# Exploring a nanobody interface with a Herbaspirillum DUF1566 protein

The target is a DUF1566 domain-containing protein from Herbaspirillum, and the binder is a 120-residue nanobody.

Target sequence: MQTETTIEACGAKLTVSTEALFKAWLQQQFAPAVPVTHFGLPALAEGEVYAGVILTEDGRPSHHLVLLPGESEDINHADAIEWAKSISGELPTRNEQSLLFANAKKHFEQRAYWSQELHSEDGWAWCQYFSDGYQGYDRTSHALRARAVRRLPI

Starting nanobody: QVQLQESGGGLVQAGGSLRLSCAASGSPLSSLNVDWDRQAPGKQRELVATISRIEPDQYADSVKGRFTISRDNAKNTVYLQMNSLKPEDTAVYYCNAYQPFEGVPFADYWGQGTQVTVSS

The two are predicted to dock like this:
């Protein structure tokens, strides 16, 4: 094994100990770049809950789903959308609500929560009942609970 | 297939009370969400009260503490008890029912309305 290694990049040459380069490479492979959970995921802010991976329709990973802290208890659909944005999140999609029920149910009241998704009929939007995970819809003028999520692209 | 019939409207003095009824046929009201809406002349229809199978009852802020929605499943009827009535409560009151479930084709059902007039 050579005792030194020369690397050229951007018109510069760097000569270092081969042992030092190998140690630095090992540190890069095993040192966390960002604090992570015990599953190798990025560390979450206080009060956030990891809910899992959302897949695309063709089965590829789309994003990590993270449940944000805080909730609105009595809010119509349009205001719920704006409330979620005000805390740097969005209302979940229906698919995301299914994942939240499977993996994060304990963080919800056994009540209906707004989805971001509008129904095809004007004046109606989707929601999920976290008592049993059933999805339905309600008039956008009704007051339901709301929680927000953020997405980490994969 | 669901038919709704409102009744119980009329003329009442401010401070008085009325009880509206929404009787259903064609489906049990216990399987439906039921709203009372109202529409005053020249205004948009607004939600007044909601009773659902599993969510708490809801009320518009303008009627909280004065109106109470309730259901009698044996009579297949939803009621709106209106107390401490104000001239601002003058409107046609409509009963609306729907099944909020994904697996059922969308349909919402409306009664023909009942007039409530509150004189000062």
């Amino acid at each position: 094994m050579q005792t030194e290694t020369t690397i050229e990049a951007c018109g510069a040459k760097l000569t270092v100990s081969t042992e030092a380069l190998f140690k630095a490479w090992l540190q890069q492979q095993f040192a966390p770049a960002v604090p992570v959970t015990h599953f190798g995921l990025p560390a979450l802010a206080e009060g956030e809950v990891y809910a899992g991976v959302i897949l695309t329709e063709d089965g590829r990973p789309s994003h990590h789903l993270v449940l944000l802290p805080g909730e609105s208890e009595d809010i119509n659909h349009a205001d719920a959308i704006e409330w979620a944005k005000s805390i740097s999140g969005e209302l979940p999609t229906r698919n995301e609500q299914s994942l939240l029920f499977a993996n994060a149910k304990k963080h919800f009241e056994q009540r209906a929560y707004w989805s971001q998704e509008l129904h095809s009929e004007d004046g109606w939007a989707w929601c999920q009942y976290f008592s049993d995970g059933y999805q339905g819809y309600d008039r956008t003028s009704h007051a339901l609970r709301a929680r927000a999520v953020r997405r980490l692209p994969i | 297939q669901v038919q709704l019939q409102e009744s119980g409207g009329g003329l009442v003095q401010a401070g008085g009370s009325l009880r509206l009824s929404c009787a259903a046929s064609g489906s049990p009201l216990s399987s439906l969400n039921v709203d009372w809406d109202r529409q005053a002349p020249g205004k948009q229809r607004e939600l007044v009260a909601t009773i659902s199978r599993i969510e708490p009852d809801q009320y518009a802020d303008s009627v909280k503490g004065r109106f109470t929605i309730s259901r009698d499943n044996a009579k297949n009827t939803v009621y709106l008890q209106m107390n401490s009535l104000k001239p601002e409560d003058t409107a046609v009151y409509y009963c609306n029912a729907y099944q909020p479930f994904e697996g059922v084709p969308f349909a919402d059902y409306w009664g023909q309305g009942t007039q409530v007039t509150v004189s000062s």

The site lies mostly on strands and loops, where the target displays aromatic residues (W124, W126, Y129, Y137, H142) among charged ones (R94, R111, D132, D138, R139). Numbering is sequential along each chain and follows no antibody scheme.

All structures and effects on binding here are computed predictions, not measurements. Each variant is built on and compared with the best design so far, called the reference. Substitutions are always in the binder, and they carry forward only when the variant is predicted to be better.

## 1. F106→G

In CDR3, F106 rests against the target's H119, E121, W124 and Y137. What F106→G does, basically, is reduce predicted binding.

Glycine only grazes target W124, and the salt bridge from binder E102 to target R94 also disappears. Binder P105 picks up a contact with target H119, but that probably cannot replace a ring covering so much surface.

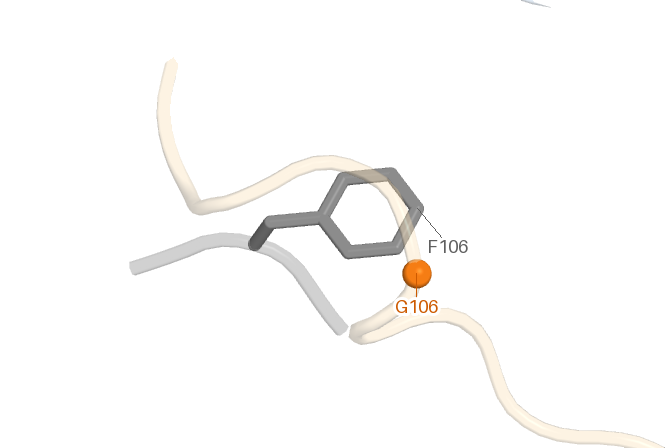
F106→G, with the old binder laid onto the new pose and no target residue near enough to draw; close-ups show old side chains in gray, new ones in orange and target residues in blue. These views use one predicted model apiece and draw its polar contacts as dashes; the text goes by what most predictions agree on, which may be fewer bonds.

## 2. F101→H

F101, also in CDR3, lies against target Y134. As a result of F101→H, predicted affinity is neither gained nor lost.

Histidine keeps that contact and adds hydrogen bonds to the same tyrosine, while binder P100 loses its backbone hydrogen bond with target Y137. The changes may simply cancel.

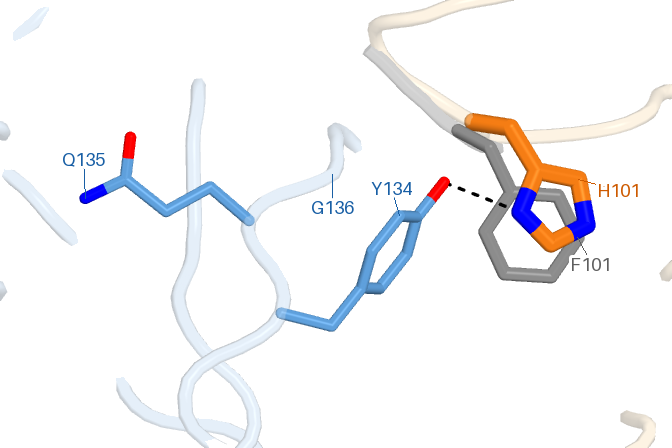
F101→H with target Y134, Q135 and G136.

## 3. E102→T

E102 in CDR3 forms a salt bridge with target R94, leans on target W126 and pairs its backbone with that of target Q135. If E102→T is engineered into this binder, the target is expected to find it an essentially unchanged partner.

Threonine touches the target's W126 and Y137 and hydrogen bonds to its Y134. These contacts apparently make up for the missing charge pair.

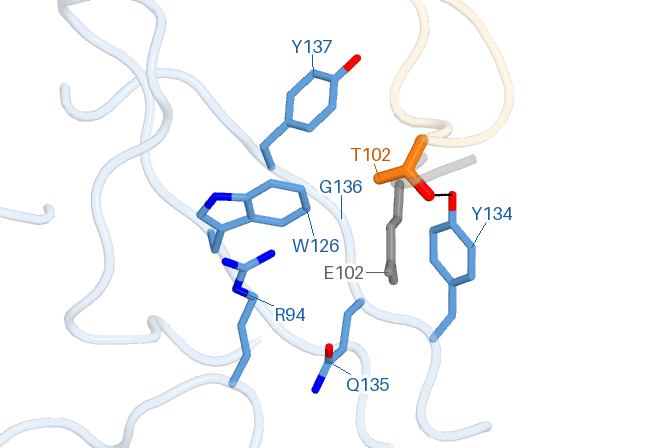
E102→T with target residues including R94, W126, Y134 and Y137.

## 4. P28→I

P28 sits in CDR1 and makes no consistent contact with the target. With P28→I, the modelled complex seems just as tightly bound.

Isoleucine finds no partner either, so the position probably lies too far from the interface for this substitution to matter.

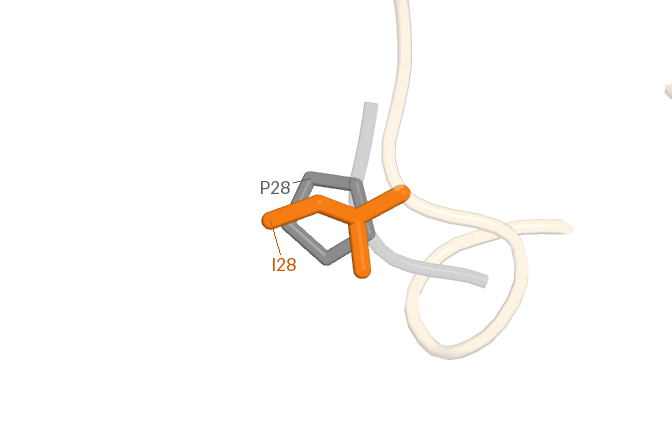
P28→I, with no target residue near enough to draw.

## 5. I54→K

I54 in CDR2 sits against target Y129. The I54→K variant is predicted to bind more avidly than the reference, and it becomes the new reference.

Lysine retains the contact with target Y129 and adds a salt bridge to target D132. It likely suits this spot because its hydrocarbon stem can lie along a ring while its charged tip reaches an acid.

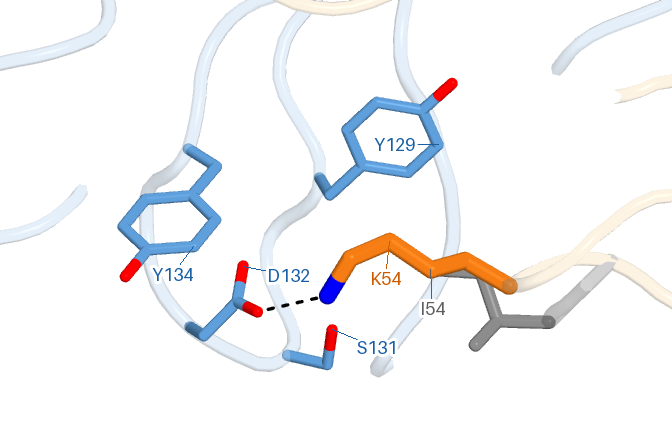
I54→K with target Y129, S131, D132 and Y134.

## 6. P56→E

P56 in CDR2 presses against target R111. What P56→E does is sharply reduce predicted binding.

An acid beside an arginine sounds attractive, but the glutamate hardly reaches it. Its binder neighbor E55 also loses its packing and salt bridge with target R111, along with its hydrogen bond to the backbone of target A112. Proline restricts backbone motion, so it may be holding this stretch in a shape that fits.

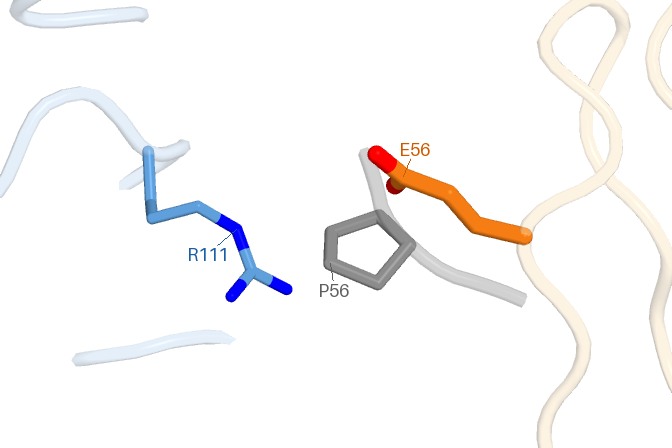
P56→E with target R111.

## 7. T50→R

T50 in CDR2 touches target H142. As a result of T50→R, predicted affinity drops.

Arginine forms a salt bridge with target D138 and a hydrogen bond to target H142. However, binder D35 and D37 both lose their salt bridges to target R139, and binder Y98 loses its hydrogen bond to target D138. The long, positive side chain seems to disrupt a network worth more than its own new bonds.

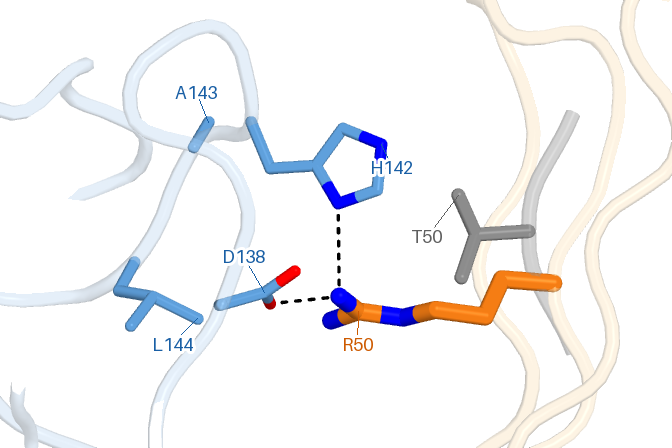
T50→R with target D138, H142, A143 and L144.

## 8. P100→D

P100 in CDR3 shares a backbone hydrogen bond with target Y137. If P100→D is built in, the target is expected to hold the binder about as tightly as before.

Aspartate lies against target Y137, and its backbone bonds to target Y134. Nearby, binder E102 gives up the target's R94 and W126 for a backbone bond to that same Y134. The loop appears to have an alternative arrangement of similar value.

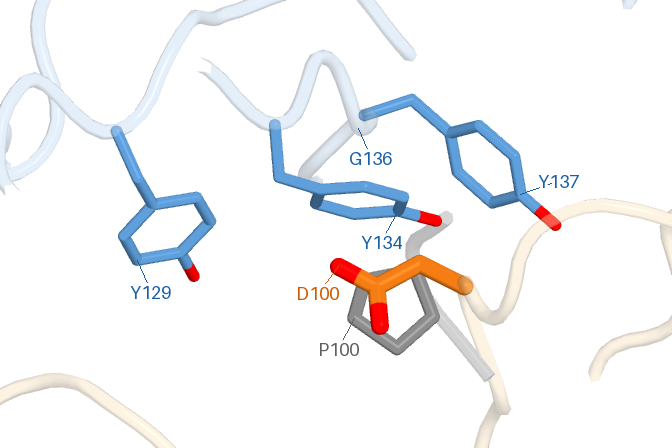
P100→D with target Y129, Y134, G136 and Y137.

## 9. S52→Y

S52 in CDR2 has no lasting contact with the target. With S52→Y, the modelled complex seems more tightly bound, so Y52 joins K54 in the reference.

Tyrosine settles against target D138 and hydrogen bonds to both it and target H142, probably spanning a gap that serine is too short to cross. Meanwhile, target R139 trades a salt bridge with binder D37 for one with binder D108.

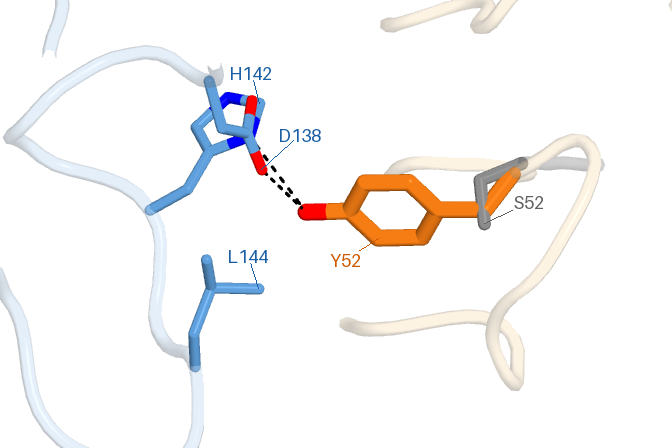
S52→Y with target D138, H142 and L144.

## 10. D35→Y

D35 in CDR1 makes a salt bridge with target R139 and a hydrogen bond to target H142. The D35→Y variant is predicted to bind less avidly than the reference.

Tyrosine touches both residues but makes neither bond. Hydrogen bonds from binder Y52 to target H142 and from binder N96 to target R139 vanish too. Bulk seems a poor replacement for a small acid in this polar cluster.

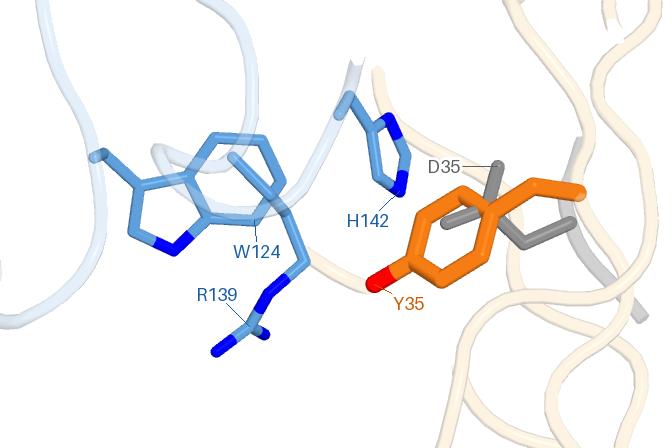
D35→Y with target W124, R139 and H142.

## 11. P56→K + F101→V

P56 in CDR2 rests on target R111, while F101 in CDR3 now only brushes the target's Q135 and Y137. What P56→K + F101→V does is weaken predicted binding.

Lysine forms a salt bridge with target D74, and valine contacts target Y134. Losing the proline is a plausible cause, given variant 6, but the two substitutions are not tested separately.

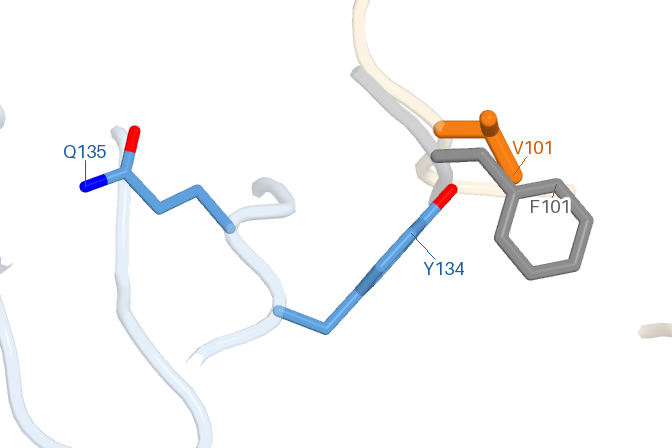
F101→V with target Y134 and Q135.

## 12. N33→D + D108→S

N33 in CDR1 skims target Y129, and D108 in CDR3 has a salt bridge with target R139. As a result of N33→D + D108→S, computed affinity stays about level.

Binder D33 remains peripheral, and S108 makes only slight contact with target W124. Target R139 loses its hydrogen bond with binder N96 but regains its salt bridge with binder D37, which suggests that D37 and D108 can cover for each other.

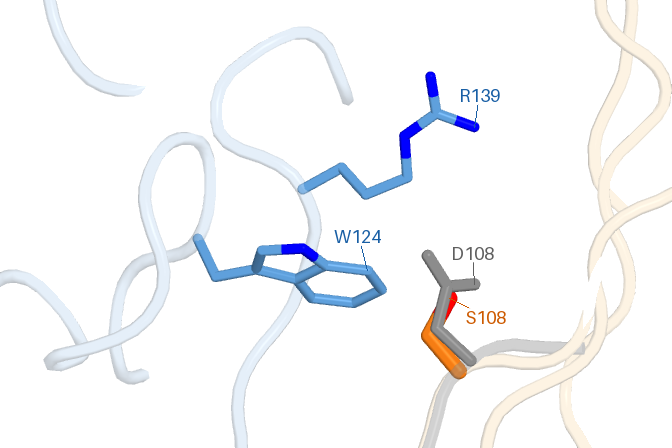
D108→S with target W124 and R139.

## 13. Y52→K + Q58→W

In CDR2, Y52 hydrogen bonds to the target's D138 and H142, while Q58 touches target A143 and bonds to its backbone. If Y52→K + Q58→W is introduced, the target is expected to find the binder neither tighter nor looser.

Lysine engages the same partners as the tyrosine, now with a salt bridge to target D138. Tryptophan lies against target A143 and hydrogen bonds to target D74. Position 52 may need reach and a polar tip more than a ring, although the substitutions could be offsetting each other.

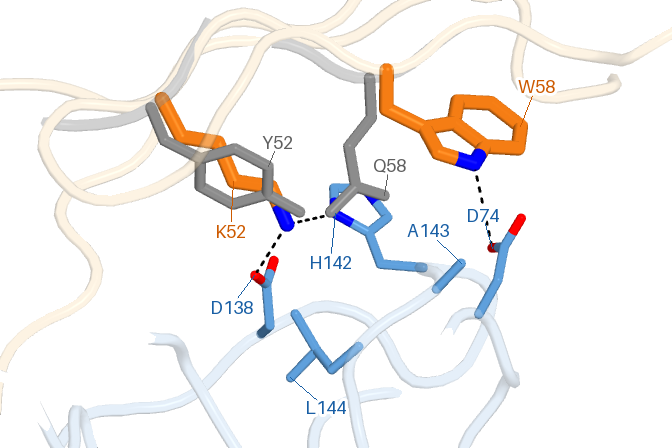
Y52→K + Q58→W with target D74, D138, H142, A143 and L144.

## 14. R53→L + Q58→K

R53 in CDR2 has no regular partner on the target, and Q58 still contacts target A143. With R53→L + Q58→K, the modelled complex seems more tightly bound, and both substitutions enter the reference.

The contacts do not explain the gain. Leucine makes no persistent contact, and lysine keeps the existing hydrogen bond to the backbone of target A143. Elsewhere, binder D108 gains contact with target W124, while binder E55 loses its salt bridge to target R111. Neither substitution can take the credit alone.

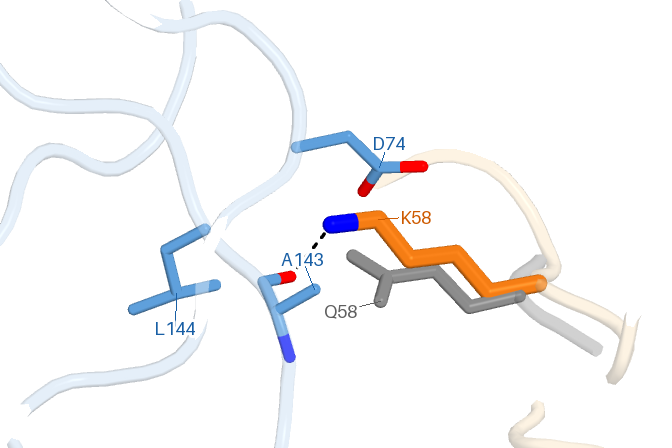
Q58→K with target D74, A143 and L144.

## 15. K54→Y + Y98→W

K54 in CDR2 engages the target's Y129 and D132. Y98 in CDR3 nestles among the target's W124, D138 and H142, hydrogen bonding to the latter two. The K54→Y + Y98→W variant is predicted to bind less avidly than the reference.

Binder Y54 has no salt bridge and scarcely meets target Y129. Tryptophan keeps aromatic contacts and bonds to the backbone of target Y137, but lacks the old tyrosine's hydrogen bonds. Lost polar contacts at either position could be responsible.

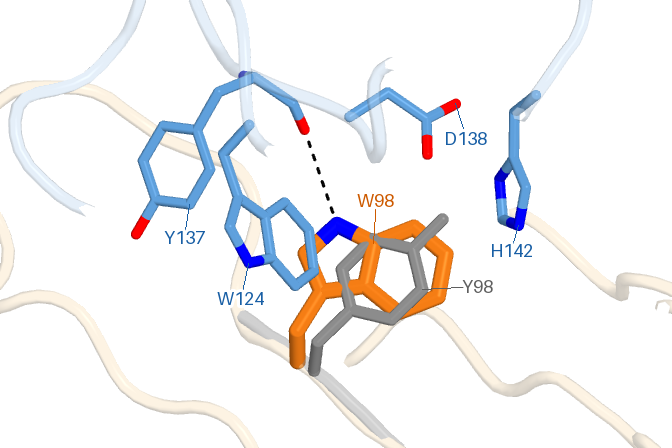
Y98→W with target W124, Y137, D138 and H142.

## 16. P105→A

P105 in CDR3 makes only glancing contact with target Y137. What P105→A does, basically, is leave predicted binding as it was.

Alanine is equally marginal, so this proline seems dispensable. Target R111 regains its salt bridge with binder E55 but also lies near the like charge of binder K58, and those effects may balance.

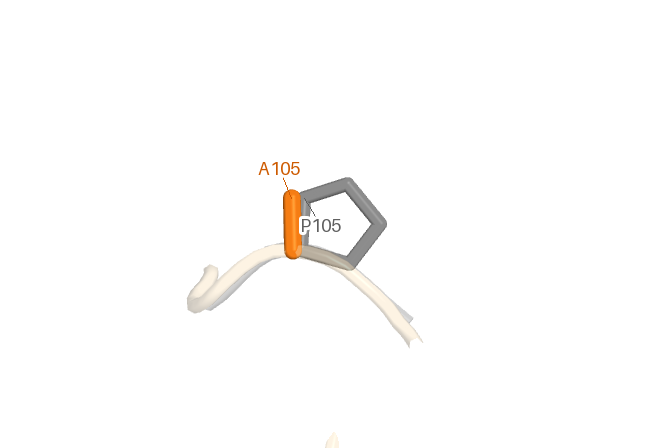
P105→A, with no target residue near enough to draw.

## 17. K58→V

K58 in CDR2 hydrogen bonds to the backbone of target A143. As a result of K58→V, predicted affinity is neither gained nor lost, so the lysine stays.

Valine makes no stable contact with the target. That suggests the hydrogen bond contributes little, and that the gain in variant 14 does not specifically require lysine here.

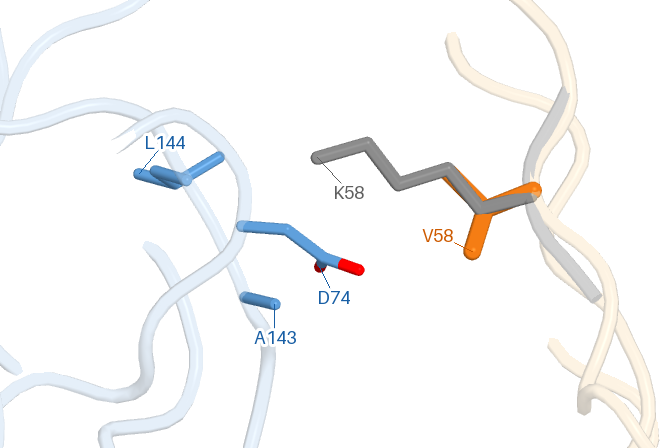
K58→V with target D74, A143 and L144.

## The resulting design

The best design is variant 14, which carries S52→Y + R53→L + I54→K + Q58→K, all in CDR2. It is predicted to bind far better than the starting nanobody, and its interface is modelled with confidence.

Final nanobody: QVQLQESGGGLVQAGGSLRLSCAASGSPLSSLNVDWDRQAPGKQRELVATIYLKEPDKYADSVKGRFTISRDNAKNTVYLQMNSLKPEDTAVYYCNAYQPFEGVPFADYWGQGTQVTVSS

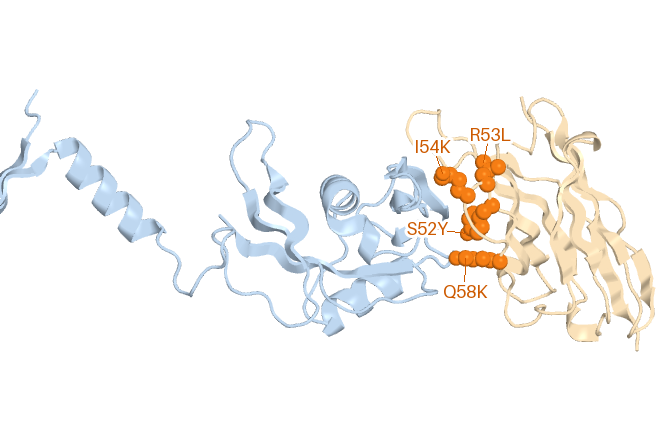
The whole final complex, with the target in pale blue, the binder in pale orange and side chains that differ from the start as orange spheres.

## What this target wants

The predictions favor a polar network around the target's D138, R139 and H142. On the binder, that means a small acid at 35 and a long hydrogen-bonding side chain, such as tyrosine, at 52. Binder Y98 belongs to the same network and looks worth keeping, although it is never changed alone.

Beyond that cluster, they favor lysine at binder position 54 to span the target's Y129 and D132, proline at 56 beside target R111, and a large side chain such as phenylalanine at 106 over the target's W124 and Y137. Binder L53 and K58 are favored as a pair, for unclear reasons. Positions 28, 100, 101, 102 and 105 tolerate the single substitutions tried, as does 58.

The predictions argue against stripping the ring from binder position 106, replacing the proline at 56, or crowding the polar network with arginine at 50 or tyrosine at 35. New salt bridges appear in both stronger and weaker predicted binders, so each needs weighing against the contacts it displaces.